Engineer: The target is a lasso peptide biosynthesis PqqD family chaperone from Oscillatoriales. The site mixes acidic side chains with hydrophobic ones across helices, strands and loops. How can an antibody Fv satisfy both kinds?

The target sequence: MITQQSVVTIAPDRLASELEGEMVVLDLKSGAYYGLNEVGTDIWKAIEEPKSVSEVIEIVVTKYDVEKEQCKQDTIALLQELEATGLIEVKDAAMA

The starting Fv, numbered sequentially along each chain: VH: EVKLEESGGGLVQPGGSLKLSCAASGFSVGLYSMSWVRQTPDKRLELVAATFYGGSKTYYPDSVKGRFTISRDRAKNTLYLQMSSLKSEDTAMYYCTRESVIGILPFAYWGQGTLVTVSA VL: DIVMTQSQKFMSTSVGDRVTVTCKASQNVGNKLAWYQQKPGQSPKGLIYSASTRASGVPDRFIGSGSGTDFTLTISNVQSGDLAEYFCQQSSSLPWTFGAGTKLELK

Structure prediction before any mutation:
């Protein structure tokens, strides 16, 4: 249900810090720690302010010099993984 | 679901060449660090090539540097290992691997492997 | 290269026991330590990352601990399905290296 018009934000009660080039996220409610890979870290930093999925895709495309259509699919899949883990929230623009 | 399927292994003479393939599904090879890890007959595991996401960086240990090349074909969603100047000590099961996004596990997903035997 | 040493090649156990697999790094690797399980005829499977964090779907009876150079994997209440080879692996510096493995066998 993630579309390019959806808006992504960091889930509430998450605390992040960068340690030796890797982002580590603490879920304050569960006490769970999560490490993010380099792309996940860049997305996390980008959505410190809420952003549309299309804005996130643009950031990834620009930084990683990847093919545009493939990058859209990959970014959506990465965001779905982050949402499923509970690290981000997604608001579907179509559901006003 | 993430799947990795290796192919291209076989019997080859010393000095020979092989190209291994790893067909990926459930993700794009372009956005994840991926590696080839081999397991020798004595069961020891060894990283033999890594490519980091975006494709700009690669790593090879000294044992294979200059002989092995890792590459991706984003259109076919496939990772490759080009092996040349093969030696008997390169005999192993070769696994294609992908990192996790979450959990910082560099070898989170593994294929079933493809066997390379280097023998006269 | 960082050498990962698993001093026990084989360990015998019984169902319901507690076993501890050890791993020593030749240099400080902080918490950049993973454990993998490999059952006969299968590919390795990640169990523990960051020294002590269980991968998704891994039972609570698998407990990783340690930091720096000395690490352990403890398996409490051993099940028959835990009979496998266990490898430690450091990701502190390239090349990422593995221990030689510890094979857990049922008595």

Analyst: Every structure and outcome here is a prediction, with no measured affinity behind it. The starting Fv, our first baseline, has no reliable docking position.

Engineer: Round one puts isoleucine in place of VH Leu31, in CDR-H1, and arginine in place of VH Glu99, in CDR-H3. What happens?

Analyst: The pair ranks lower. Neither version docks convincingly, so contacts cannot say why, and the edits cannot be judged separately.

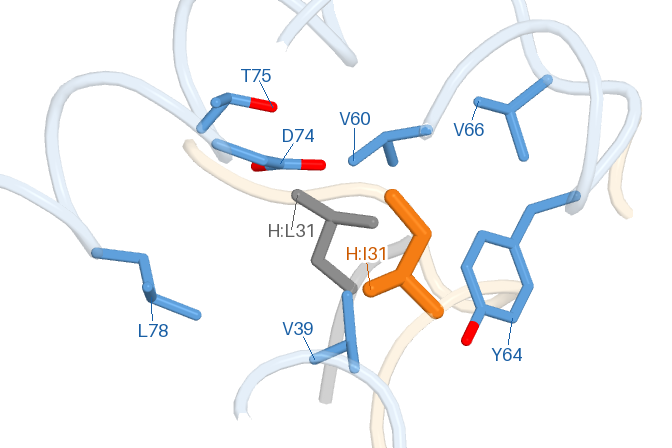
Isoleucine in place of VH Leu31 near target Val39, Tyr64 and Asp74, with the old side chain gray, the new orange and target residues blue. Each close-up shows one of several predicted models, with close polar atoms joined by dashes; the discussion ignores those that don't recur across predictions.

Engineer: What about phenylalanine in place of VH Ile102, in CDR-H3?

Analyst: A predicted loss. The side chain becomes larger and aromatic, but the placement stays too uncertain to interpret.

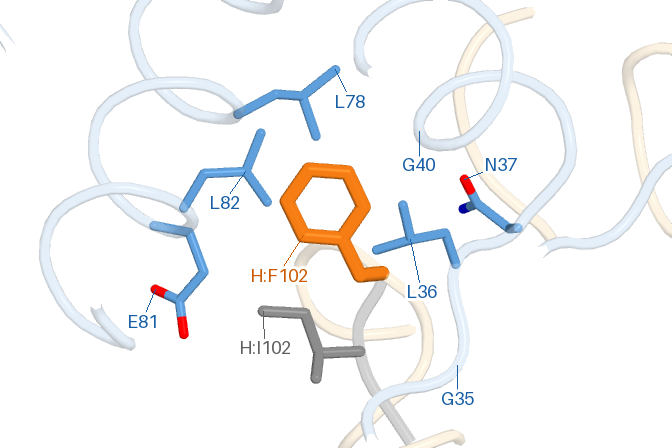
Phenylalanine in place of VH Ile102, with target Leu78, Glu81 and Leu82.

Engineer: And histidine in place of VH Leu31?

Analyst: It underperforms in silico. With a polar ring there, the Fv still finds no settled position.

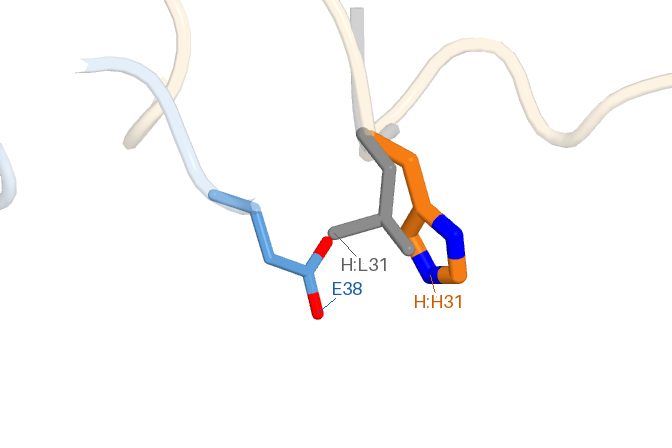
Histidine in place of VH Leu31, with target Glu38.

Engineer: Next is glutamate in place of VH Val101, in CDR-H3.

Analyst: That ranks lower. Adding an acid near an acidic site could be unfavorable, but no dependable contacts confirm this.

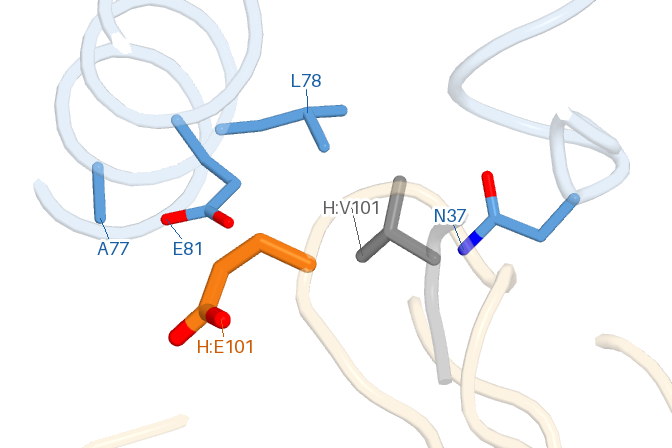
Glutamate in place of VH Val101, with target Asn37, Leu78 and Glu81.

Engineer: How does histidine in place of VH Tyr53, in CDR-H2, fare?

Analyst: A predicted gain, and the new baseline. A credible complex appears, with His53 lying against target Glu38 and hydrogen-bonding to it. The smaller ring may position its donor well for that carboxylate.

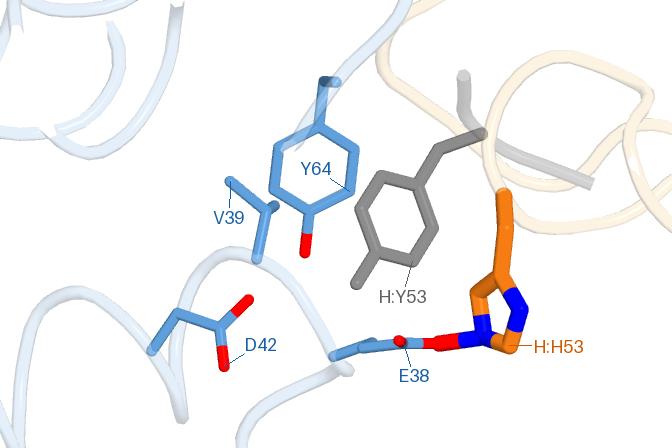
Histidine in place of VH Tyr53, with target Glu38, Val39 and Tyr64.

Engineer: On that baseline, what does lysine in place of VH Val101 do?

Analyst: It brings a large predicted loss. Valine rests against target Asn37 and Leu78, with a backbone-to-backbone hydrogen bond to Asn37. With lysine, the docking becomes unreliable. Both charges have now cost something here, suggesting a preference for a compact nonpolar group.

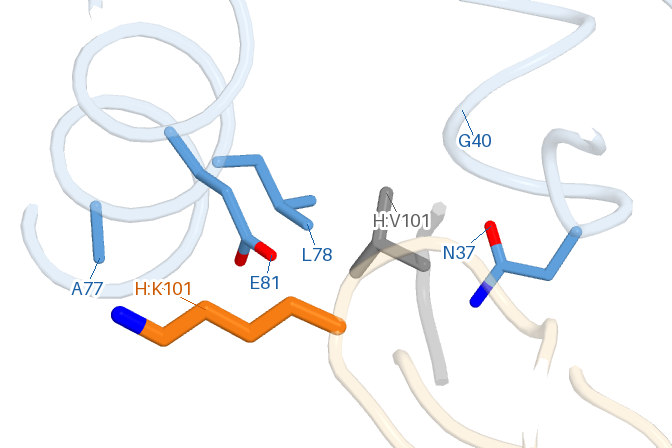
Lysine in place of VH Val101, with target Asn37, Leu78 and Glu81.

Engineer: Then arginine in place of VH Ser28, in CDR-H1?

Analyst: It ranks far lower. The serine backbone hydrogen-bonds to target Asp74, whereas arginine leaves no trustworthy complex. Its bulk may outweigh any attraction to the acid.

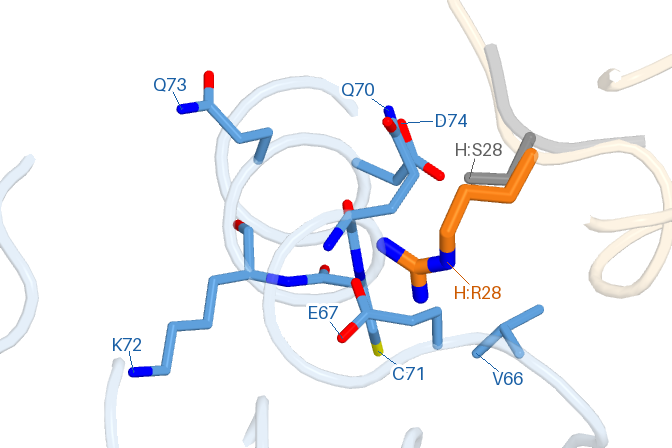
Arginine in place of VH Ser28, with target Val66, Gln70 and Asp74.

Engineer: This round combines tyrosine in place of VH Phe52, in CDR-H2, with tryptophan in place of VL Asn31, in CDR-L1.

Analyst: The modelled interface improves, and both carry forward. Neither old residue makes a lasting contact. Now Tyr52 grazes target Glu38, and Trp31 lays its broad ring on target Val24. VH Val101 also reaches target Glu81, while VH Leu31 leaves target Val39 and VH Ile104 eases off target Gly35. The new hydrophobic contact plausibly helps, but neither edit is tested alone.

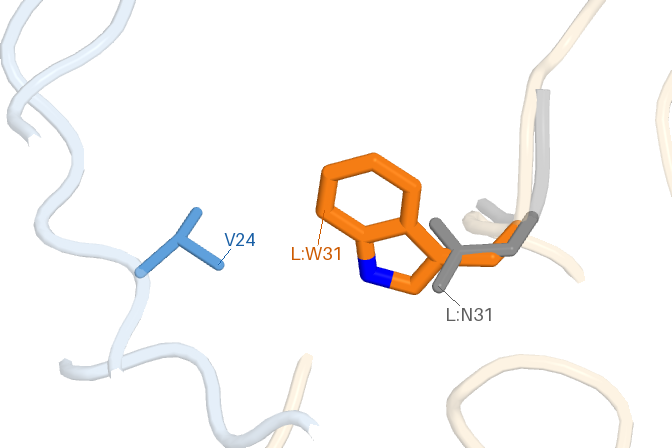
Tryptophan in place of VL Asn31, with target Val24.

Engineer: What comes of asparagine in place of VL Thr53, in CDR-L2?

Analyst: The ranking is about level, so threonine stays. It has no persistent contact, whereas asparagine hydrogen-bonds to the backbone of target Tyr33, and VH Ser28 gains contact with target Val66. The new bond may merely replace one to water.

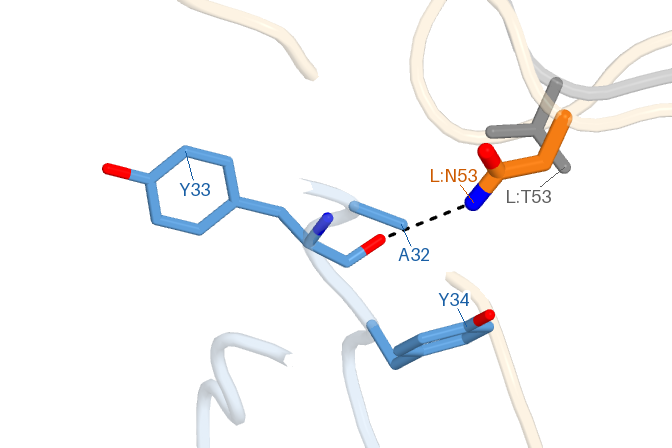
Asparagine in place of VL Thr53, with target Ala32, Tyr33 and Tyr34.

Engineer: And aspartate in place of VH Ile102?

Analyst: The modelled interface deteriorates sharply, and the docking is no longer dependable. Isoleucine nestles among target Tyr34, Glu81, Leu82, Thr85 and Leu87. Aspartate would probably bury a charge in this largely nonpolar patch, beside another acid.

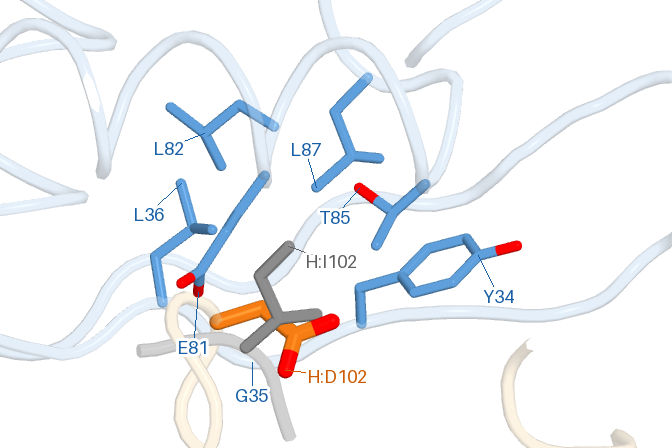
Aspartate in place of VH Ile102, with target Tyr34, Glu81, Leu82 and Leu87.

Engineer: How about lysine in place of VH Tyr52?

Analyst: No clear predicted change, so tyrosine remains. A light touch on target Glu38 becomes a salt bridge, but the cost of stripping water from both charges may cancel the benefit.

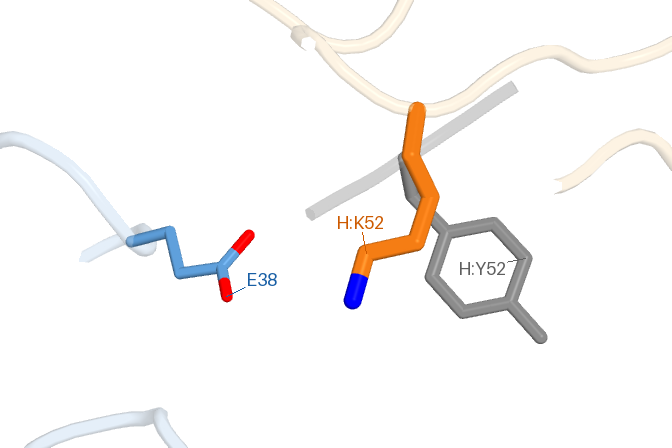
Lysine in place of VH Tyr52, with target Glu38.

Engineer: Now valine in place of VH Tyr32, in CDR-H1, together with histidine in place of VH Ile102.

Analyst: They underperform badly in silico. Valine gives up tyrosine's contact with target Leu78, and histidine keeps only Glu81 from isoleucine's patch. VH Arg74, in the framework, loses its salt bridge to target Asp65, though VH Leu31 and Ile104 regain their packing on target Val39 and Gly35. Lost hydrophobic burial is a likely cause, but the blame cannot be divided.

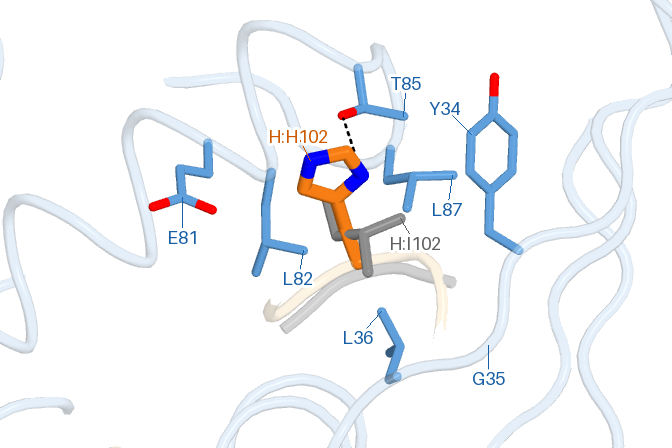
Histidine in place of VH Ile102, with target Tyr34, Glu81, Leu82 and Leu87.

Engineer: What does lysine in place of VH Ser28 give?

Analyst: A large predicted loss. In this baseline, serine hydrogen-bonds to target Asp74 through both backbone and side chain. Lysine, like arginine, leaves the placement uncertain, suggesting that a long cation cannot stand in for the short hydroxyl.

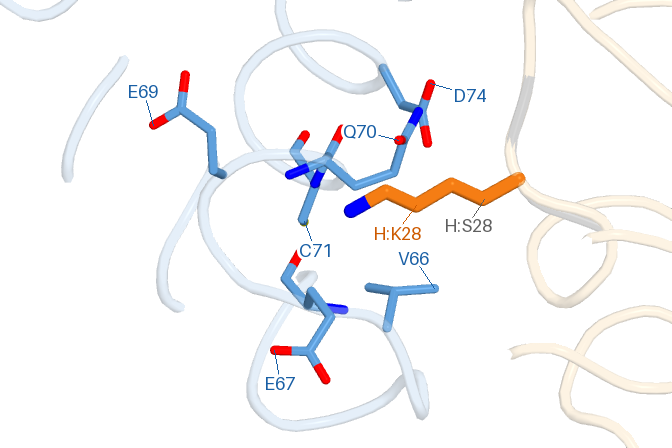
Lysine in place of VH Ser28, with target Val66, Gln70 and Asp74.

Engineer: And isoleucine in place of VH Leu31, this time alone?

Analyst: It ranks about the same, and leucine stays. Leucine contacts target Tyr64 and Asp74. Isoleucine adds target Val39, Val60 and Val66, while VH Ile102 slips off target Leu87. Either aliphatic shape seems acceptable, and touching more residues need not help.

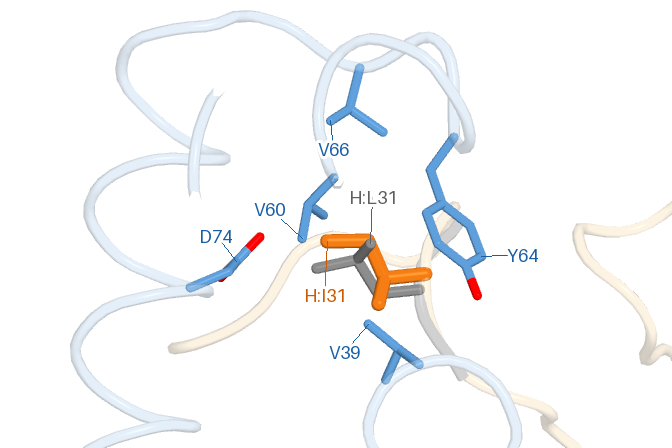
Isoleucine in place of VH Leu31, with target Val39, Val60, Tyr64 and Val66.

Engineer: Next come tyrosine in place of VH Ser28 and aspartate in place of VH Gly54, in CDR-H2.

Analyst: The modelled interface deteriorates. Tyrosine lies against target Val66 and Gln70 and keeps the backbone bond to target Asp74, but the side-chain bond goes. Aspartate loses glycine's backbone bond to target Glu38, perhaps through charge repulsion. VH Arg74 also loses its salt bridge to target Asp65, and VH Val101 leaves target Glu81. Either edit could be responsible.

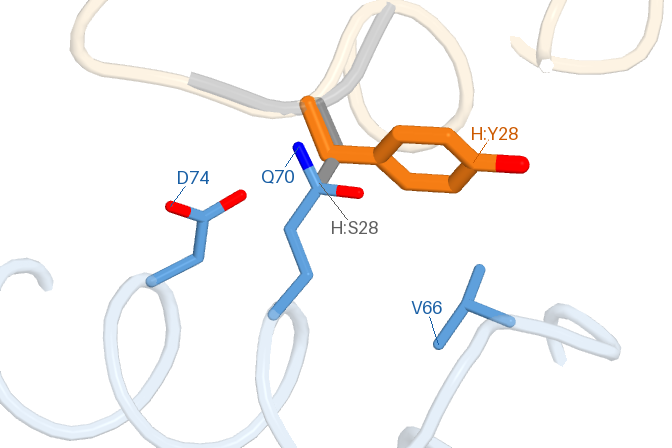
Tyrosine in place of VH Ser28, with target Val66, Gln70 and Asp74.

Engineer: What about proline in place of VH Ile104, in CDR-H3?

Analyst: It outperforms the baseline in silico and is kept. Both residues only brush target Gly35, so the shifts lie elsewhere. VL Trp31 gains target Tyr33 and Tyr34, and VH Leu31 regains target Val39. Meanwhile, VH Tyr32, His53 and Ile102 lose packing on target Leu78, Glu38 and Leu87, respectively. Proline may restrain the loop in a useful shape, though the contacts do not establish that.

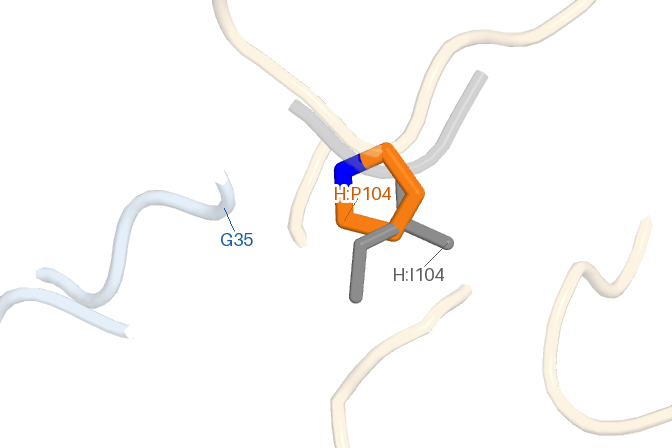
Proline in place of VH Ile104, with target Gly35.

Engineer: Which design comes out best overall?

Analyst: This one, carrying VH Tyr52, His53 and Pro104 with VL Trp31. It ranks far higher than the start, and its interface is confidently predicted.

Its sequence: VH: EVKLEESGGGLVQPGGSLKLSCAASGFSVGLYSMSWVRQTPDKRLELVAATYHGGSKTYYPDSVKGRFTISRDRAKNTLYLQMSSLKSEDTAMYYCTRESVIGPLPFAYWGQGTLVTVSA VL: DIVMTQSQKFMSTSVGDRVTVTCKASQNVGWKLAWYQQKPGQSPKGLIYSASTRASGVPDRFIGSGSGTDFTLTISNVQSGDLAEYFCQQSSSLPWTFGAGTKLELK

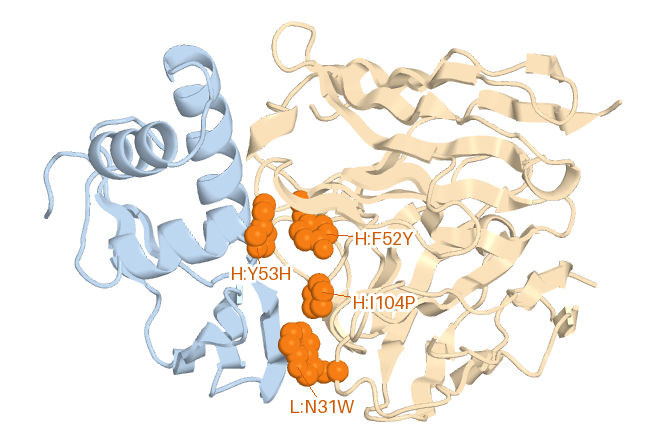
The whole final complex, with the target pale blue, the binder pale orange and side chains that differ from the start as orange spheres.

Engineer: So what does this target want from a binder?

Analyst: The predictions favor nonpolar packing framed by short hydrogen bonds. In CDR-H3, they favor compact aliphatic side chains: VH Val101 against target Asn37, Leu78 and Glu81, and VH Ile102 against target Tyr34, Leu82 and Thr85. The backbones of VH Val101 and Gly103 pair with target Asn37 and Gly35, VH Glu99 hydrogen-bonds to target Asn37, and proline suits VH position 104.

Around that core, they favor a small hydroxyl at VH 28 for target Asp74, leucine or isoleucine at VH 31 near target Val39 and Tyr64, and histidine over tyrosine at VH 53. The model also bridges VH Arg74 to target Asp65, spreads VL Trp31 over target Val24, Tyr33 and Tyr34, and bonds VL Ser50 to the target Tyr33 backbone, though none of these is tested alone.

They disfavor charge at VH 101, an acid or ring at VH 102, and long side chains at VH 28. Despite the site's acids, no added positive charge brings a predicted gain.